Designing an antibody fragment against an antibiotic biosynthesis monooxygenase

The target is an antibiotic biosynthesis monooxygenase from an Alphaproteobacteria bacterium. The site is a helical stretch near its C-terminus, the loop and strand that follow, and a loop from earlier in the chain. The binder is an antibody Fv, numbered sequentially along each chain. All structures and outcomes here are computed predictions, unverified by measurement.

Target sequence: MRSAVSCCLPVSNHELIRRTSMPKTALCVEIPVHPEHRDSFEAELKDHAAKTLSGEAGCLQFDAHCSPEDPNLFFIYEVYADHDAITAHRANPQLARYREATADMVIERRVKEWSVL

Starting design: VH: DVQLQESGPSLVKPSQTLSLTCSVTGDIKRILRWSWIRKFPGNRLEYMGFVRSSGYKSYNPSLKSRISITRDTSKNQYYLDLNSVTTEDTATYYCANTVFSYWGQGTLVTVSA VL: DIVLTQSPATLSVTPGNSVSLSCRASQSTDYELHWYQQKSHESPRLLIKYVLLPESGIPSRFSGSGSGTDFTLSINSVETEDFGMYFCQQSKNNMLTFGGGTKLEIK

This is the structural model for those sequences.
Amino acid sequence: MRSAVSCCLPVSNHELIRRTSMPKTALCVEIPVHPEHRDSFEAELKDHAAKTLSGEAGCLQFDAHCSPEDPNLFFIYEVYADHDAITAHRANPQLARYREATADMVIERRVKEWSVL
Amino acid sequence: DVQLQESGPSLVKPSQTLSLTCSVTGDIKRILRWSWIRKFPGNRLEYMGFVRSSGYKSYNPSLKSRISITRDTSKNQYYLDLNSVTTEDTATYYCANTVFSYWGQGTLVTVSA
Amino acid sequence: DIVLTQSPATLSVTPGNSVSLSCRASQSTDYELHWYQQKSHESPRLLIKYVLLPESGIPSRFSGSGSGTDFTLSINSVETEDFGMYFCQQSKNNMLTFGGGTKLEIK
């Protein structure tokens, strides 16, 4: 087992506090969709994922998944670098357009925010 | 463009069922959700529920025991039935589409003895 | 239920001045927040959808902003045709609710 003792690096208390007080943010998103719109939603989701990754430097990860047990259920895992990155994502007109384009396709959107350890 | 038109009675007695029709014309292929909204005296708006073109329905929980929204696909008509009305149900009733880009003209329904 | 609180209830303004209308949500609307105008004896008219996107044909003096629970409709250089009621509405998870409205009136 390799030791991962990151605290062995000589950093100032101010720098260490600043590093540990600014965690990355993850969003875990579950989206059940109407069956007749499943394929259209998958296409919209893939387009949204690509535009978010390419258009937002602060979006570190955007992984879209479909459920093998329920073809109408999607899971999205998103990671943002810091508070400014999540603020930029939330203000991006591209997000608003994706929400409009998929409004009639989804049954609901369940979003939970997590701090990345 | 899409046009929506509400029709039905303007006066209903307490305890009766309020029944309204929304007739829809125009380019409706892209519109999948048909909603009912009402505006009370005093300008408060209340979302009542919708039916999708697929038949899927969703209702405001506060009305769930009294409301029915249905459709007739052959006529492009959508219906509101609100059971057991009281004077508190006096309002202007609108039909509208998803993210409410198109609204009917509204129909005032008064509930009084 | 997500409760939307609009303030002020009434806003008096001289034409040509700019105003901001507030909508606060009791929980995050996840950017599913929309703005409507309703003039006397007319049906509501969609102005701004999904916080930021103007509906087709809406004058550029109308804009939306905000995130999370705090949202603003801005009207730059109010015109006489802008007087009337303004409502916010959220659409999160098919639990649609409207705010109580702001009446914009001539000062």

The first design combines heavy-chain T98S with light-chain Y50I. Heavy-chain Thr98 hydrogen-bonds to and rests against the target's Asp104, while light-chain Tyr50 lies across its Ala96, Arg99 and Glu100. For this pair, predicted binding is far lower than for the starting design. The variant has no reliable placement on the target. Serine lacks threonine's methyl group and isoleucine lacks tyrosine's broad ring, so either change could cost surface contact.

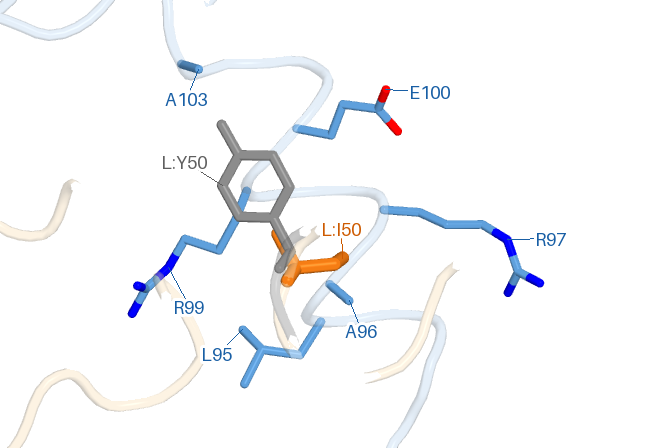
Light-chain Y50I, overlaid on the earlier pose near target Ala96, Arg99 and Glu100, with the old side chain gray, the new one orange and target residues blue. Here and below, any dashes link polar atoms that lie close in one sampled model; the text counts only contacts that most of the models share.

Light-chain E32D shortens a glutamate that forms salt bridges with the target's Arg99 and Arg109. The variant shows greatly reduced binding in the prediction, and its position on the target is uncertain. Aspartate keeps the charge but is one methylene shorter, which suggests that the acid needs glutamate's reach to meet these arginines.

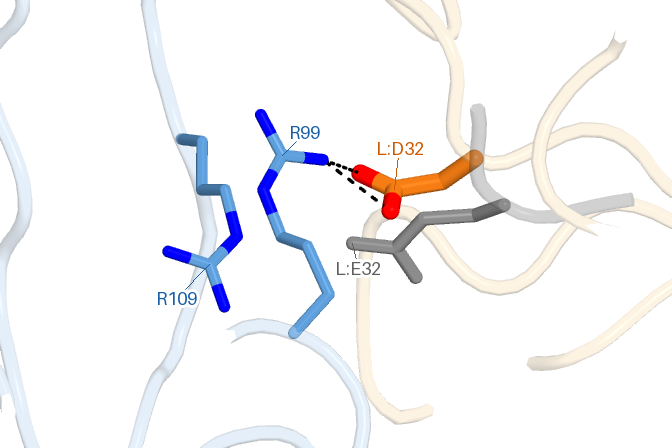
Light-chain E32D with target Arg99 and Arg109.

Next come heavy-chain S54G and light-chain Y50M. Heavy-chain Ser54 hydrogen-bonds to the target's Glu36, and light-chain Tyr50 covers the helix at Ala96, Arg99 and Glu100. This design is predicted to bind far more loosely, with no dependable pose. Both replacements of Tyr50 accompany large losses, hinting that its ring matters, but each comes with a second change that could be responsible.

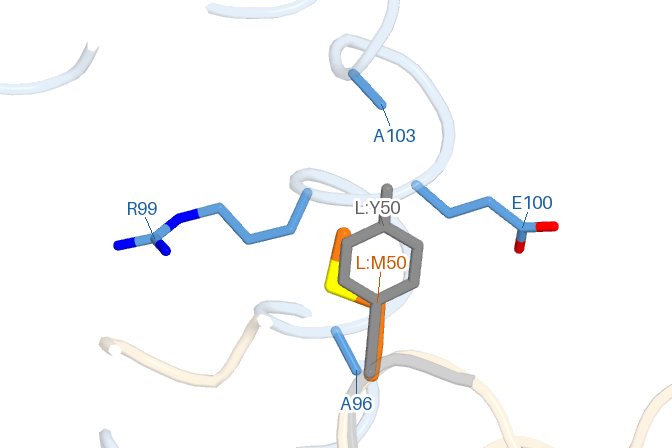
Light-chain Y50M, overlaid on the earlier pose beside target Ala96, Arg99, Glu100 and Ala103.

Heavy-chain S54K, on its own, replaces the serine that hydrogen-bonds to the target's Glu36. The predicted effect on binding is negligible, so the starting design stays. The lysine leans against Glu36 without forming a salt bridge, and light-chain Asn93 loses touch with the target's Glu108. The serine's hydrogen bond appears replaceable, and placing opposite charges near each other does not guarantee a gain.

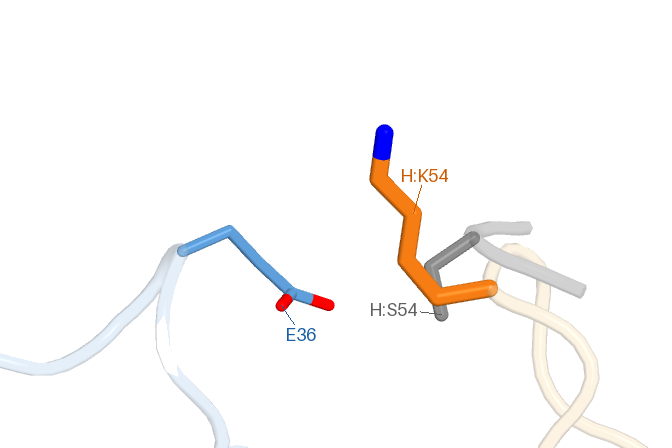
Heavy-chain S54K with target Glu36.

Light-chain L52P alters a CDR-L2 leucine that rests on the target's Ala91. In this variant, the modelled interaction is greatly weakened, and no trustworthy pose emerges. Proline restricts the backbone and has no amide hydrogen, so it may distort the loop that also carries light-chain Tyr50 and Leu53.

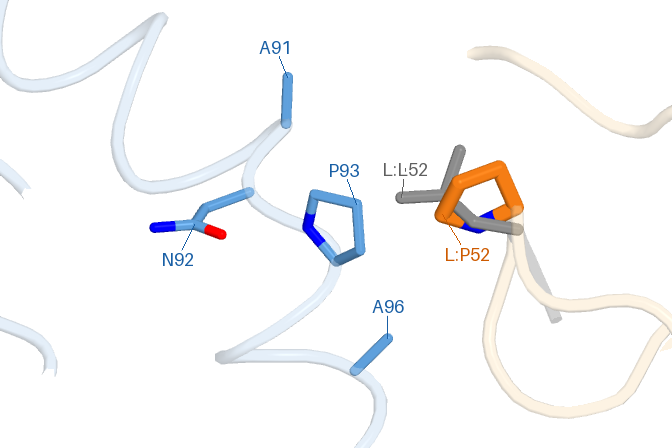
Light-chain L52P, overlaid on the earlier pose near target Ala91, Asn92, Pro93 and Ala96.

Light-chain Y31W enlarges a CDR-L1 residue that touches the target's Arg90 and Leu95. When it is introduced, the complex is predicted to be weaker. The model cannot place this variant with confidence, but one plausible reading is that tryptophan's double ring is too bulky for the space beside the helix.

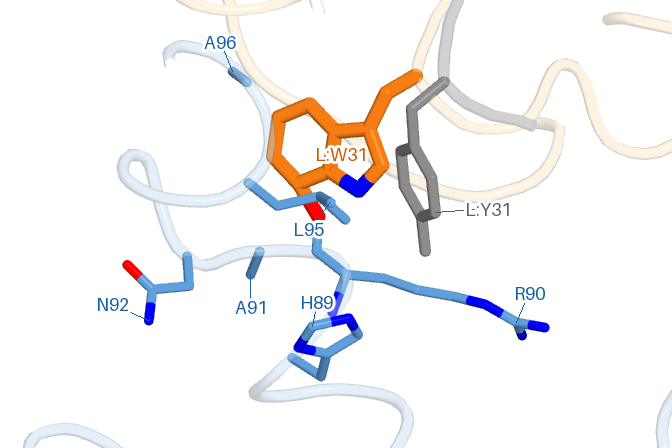
Light-chain Y31W with target Arg90, Ala91, Leu95 and Ala96.

Another design pairs heavy-chain R33G with light-chain Y31K. Heavy-chain Arg33 makes a salt bridge with the target's Asp104, and light-chain Tyr31 sits against its Arg90 and Leu95. For these changes, computed binding is far lower and the pose is unresolved. Glycine cannot make the salt bridge, while lysine brings a positive charge to a spot flanked by a target arginine and a leucine. Either could explain the loss.

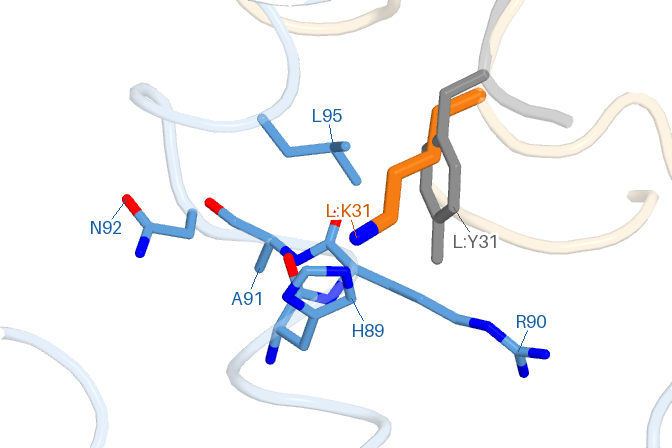
Light-chain Y31K, overlaid on the earlier pose near target His89, Arg90 and Leu95.

Light-chain L53Y replaces a leucine in contact with the target's Ala96. The variant shows reduced predicted binding, so the starting design remains the best design so far. With no reliable pose to inspect, the cause is uncertain, though tyrosine may be too long to fit against this part of the helix.

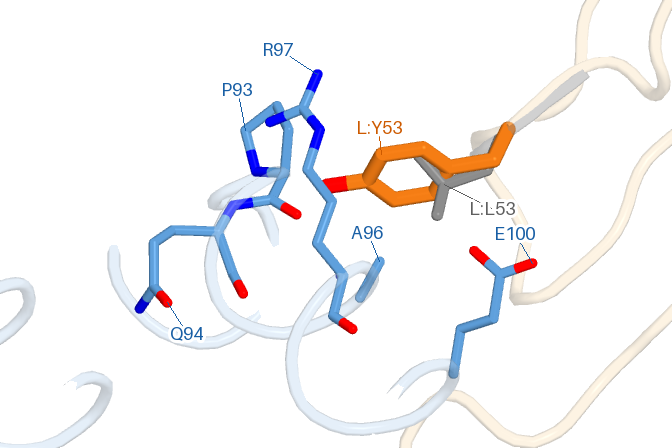
Light-chain L53Y, overlaid on the earlier pose near target Pro93, Ala96, Arg97 and Glu100.

Light-chain Y31I puts a branched aliphatic side chain where the tyrosine meets the target's Arg90 and Leu95. This design is predicted to bind far more tightly and becomes the best design so far. Ile31 keeps those contacts and also reaches the target's Ala96 and Arg99. Light-chain Asp30 gains a salt bridge to Arg90 while losing its backbone hydrogen bond to Arg99. Light-chain Leu52 now touches the target's Pro93, and light-chain Asn93 leaves Glu108. The compact isoleucine probably nestles among the target's nonpolar groups, including the carbon stems of the arginines, better than a ring can.

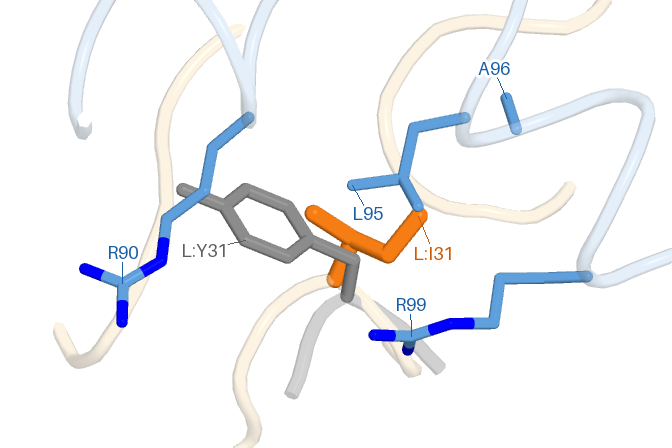
Light-chain Y31I with target Arg90, Leu95, Ala96 and Arg99.

Light-chain I31F replaces that isoleucine, which contacts the target's Arg90, Leu95, Ala96 and Arg99. The prediction is a large drop in binding, so Ile31 stays. Phenylalanine touches Leu95 and Ala96 but neither arginine. Light-chain Asp30 reverts to its earlier bonding and light-chain Leu52 leaves Pro93, although heavy-chain Leu32 picks up the target's His37. Since both side chains are hydrophobic, shape is the likely difference: tyrosine, tryptophan and phenylalanine all fare worse here than isoleucine.

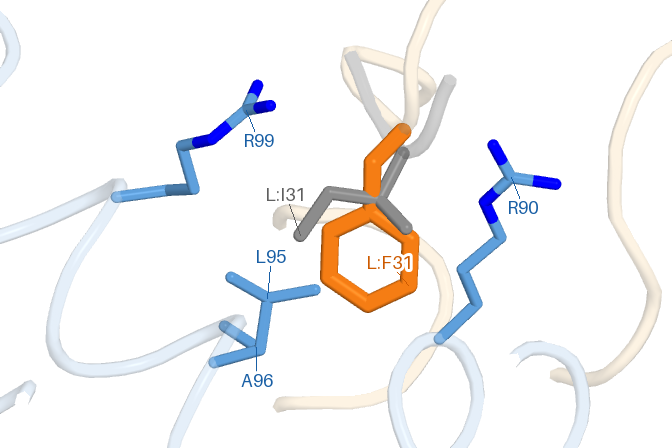
Light-chain I31F with target Arg90, Leu95, Ala96 and Arg99.

The next design joins heavy-chain S58G with light-chain L53H. Heavy-chain Ser58 has no lasting contact with the target, while light-chain Leu53 now lies against its Ala96 and Arg97. In this variant, the predicted interaction is strengthened, and both changes enter the best design so far. His53 hydrogen-bonds to the backbone of the target's Arg90 and touches Ala91 and Ala96, while Gly58 stays clear. Heavy-chain Leu32 gains contact with His37 and a backbone hydrogen bond to Asp104. Light-chain Asp30 trades its Arg90 salt bridge for contact with Val111, and light-chain Leu52 leaves Pro93. Histidine, smaller than the tyrosine tried earlier, may fit where it can bond to the backbone. The changes are never tested apart, however, and glycine could help by altering the flexibility of CDR-H2.

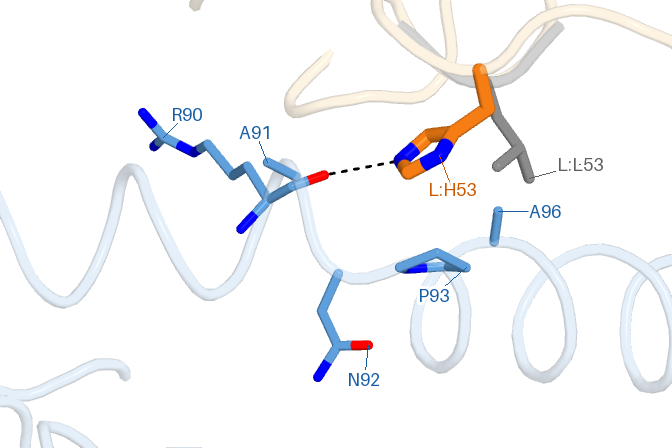
Light-chain L53H, with the old binder overlaid on the new pose, near target Arg90, Ala91 and Ala96.

Light-chain N94E changes a CDR-L3 asparagine that only grazes the target's His34, Val106 and Ile107. When it is introduced, the modelled complex is tighter, and this becomes the best design so far. Glu94 hydrogen-bonds to His34, sits against His34 and Ile107, and forms a backbone-to-backbone hydrogen bond with Ile107. Light-chain Glu32 also settles against the target's Arg109. The longer side chain probably reaches the histidine and helps hold CDR-L3 along the target's backbone.

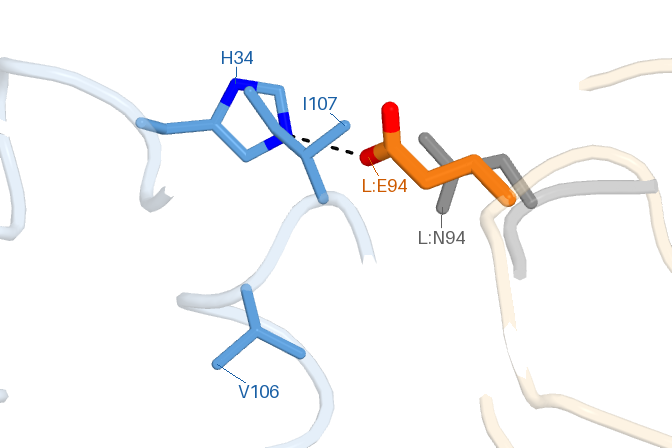
Light-chain N94E with target His34, Val106 and Ile107.

Heavy-chain S101A removes the hydroxyl from a CDR-H3 serine with no persistent target contact. For this change, predicted binding is steady, and it is not kept. Alanine makes no lasting contact either, so the hydroxyl seems to contribute little.

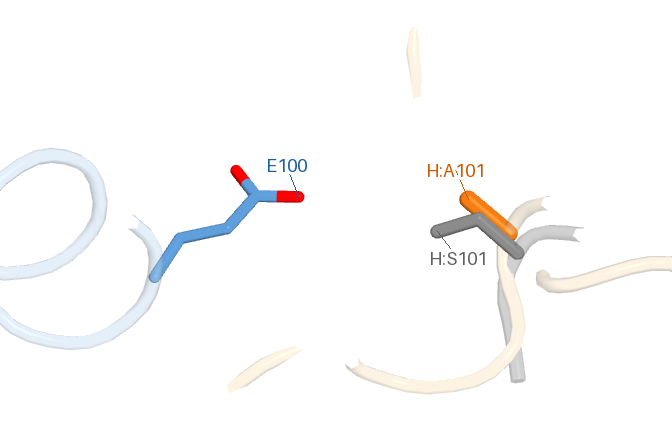
Heavy-chain S101A with target Glu100.

Heavy-chain V99A trims a valine that just brushes the target's Ala103. The variant shows essentially unchanged binding in the model and is set aside. Alanine has no steady contact with the target, suggesting that so light a touch is worth little.

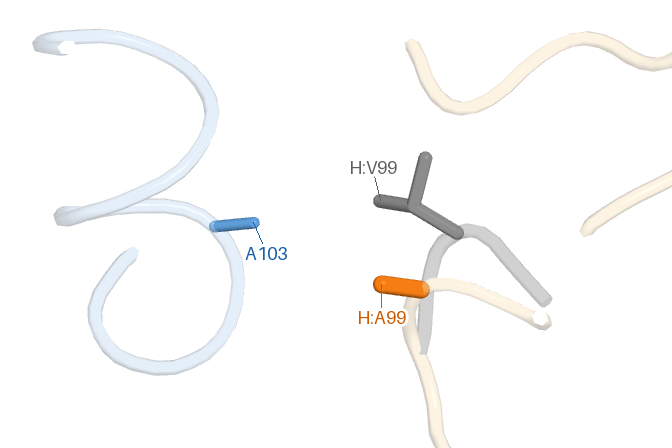
Heavy-chain V99A with target Ala103.

Light-chain N93I replaces an asparagine that, in the best design so far, again rests against the target's Glu108. This design is expected to bind about as well, and Asn93 stays. Isoleucine only skims Ile107 and Glu108. Light-chain Lys92 loses its backbone hydrogen bond with the target's Arg109, and light-chain Glu32 fits less closely against that arginine, while heavy-chain Ser54 moves against Glu36. These shifts may be minor or may offset one another.

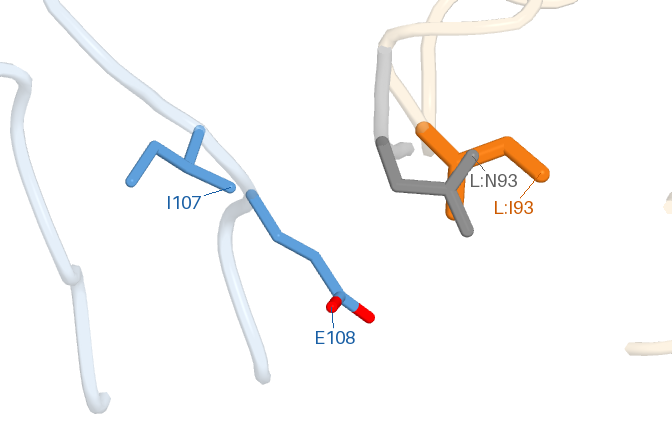
Light-chain N93I with target Ile107 and Glu108.

Heavy-chain L32G and S101Y come together. Leu32 touches the target's His37 and Asp104 and hydrogen-bonds to Asp104 through its own backbone, while Ser101 makes no steady contact. The predicted result is little change in binding, and neither is adopted. Gly32 keeps the backbone bond but loses the side-chain contacts, whereas Tyr101 lies against the target's Glu100 and hydrogen-bonds to it. A loss may be cancelling a gain, or both may be small.

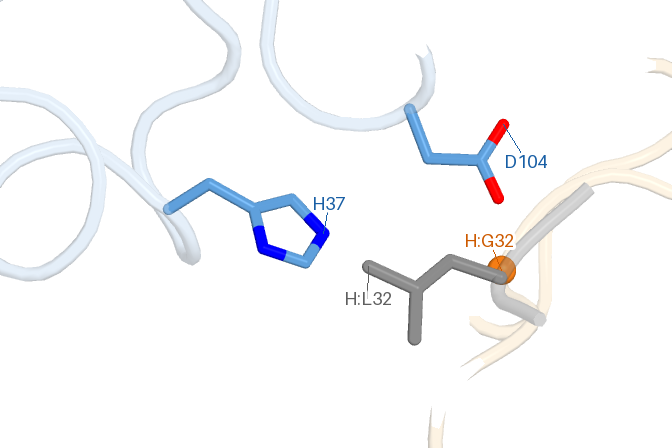
Heavy-chain L32G with target His37 and Asp104.

Heavy-chain F100Y adds a hydroxyl to a phenylalanine that has no consistent contact with the target. In this variant, the predicted interaction is preserved at about the same strength, and the change is not kept. Tyr100 makes only glancing contact with the target's Asp104. Heavy-chain Val99 closes on Ala103, while light-chain Lys49 sits less snugly against Glu100. The hydroxyl apparently finds no useful partner.

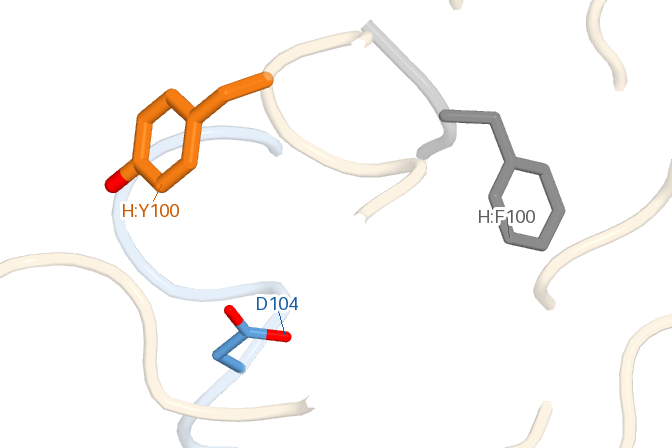
Heavy-chain F100Y, with the old binder overlaid on the new pose, near target Asp104.

The best design overall carries light-chain Y31I, L53H and N94E with heavy-chain S58G. It is predicted to bind far better than the starting design, and its interface is modelled with confidence.

Final design: VH: DVQLQESGPSLVKPSQTLSLTCSVTGDIKRILRWSWIRKFPGNRLEYMGFVRSSGYKGYNPSLKSRISITRDTSKNQYYLDLNSVTTEDTATYYCANTVFSYWGQGTLVTVSA VL: DIVLTQSPATLSVTPGNSVSLSCRASQSTDIELHWYQQKSHESPRLLIKYVLHPESGIPSRFSGSGSGTDFTLSINSVETEDFGMYFCQQSKNEMLTFGGGTKLEIK

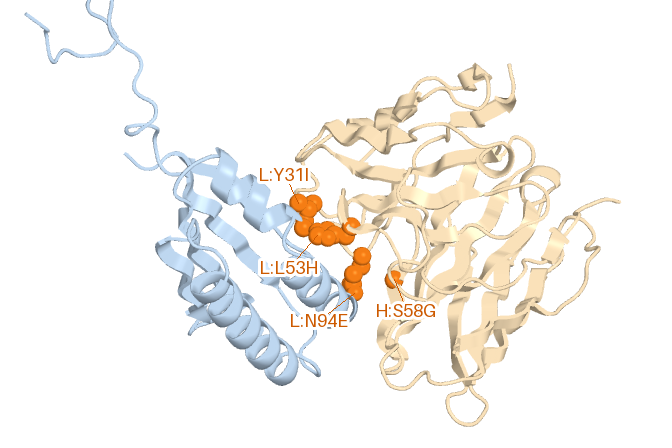
The final complex, with the target pale blue, the binder pale orange and side chains that differ from the start as orange spheres.

Along the target's helical stretch, the predictions favor a compact, branched hydrophobic residue at light-chain position 31, against Arg90, Leu95 and Arg99. They favor keeping light-chain Leu52 beside Ala91 and, less conclusively, light-chain Tyr50 across Ala96, Arg99 and Glu100. Histidine at light-chain position 53 offers a hydrogen bond to the Arg90 backbone, though its benefit is seen only alongside heavy-chain Gly58.

The polar contacts appear to depend on reach as well as charge. The predictions favor glutamate at light-chain position 32 for the target's Arg99 and Arg109, and at light-chain position 94 for His34. The target's acids also have partners: heavy-chain Arg33 and Thr98 at Asp104, heavy-chain Arg52 at Glu36, light-chain Lys49 at Glu100 and light-chain Lys92 at Glu108. These are sensible to keep, although none is changed on its own.

On the light chain, the predictions argue against aromatic rings at position 31, aspartate at 32, proline at 52 and tyrosine at 53. The single changes tried at heavy-chain positions 54 and 99 to 101 and at light-chain position 93 make little predicted difference. The modelled gains come with a closer fit of the light-chain loops against the target's helical stretch and the loop that follows it.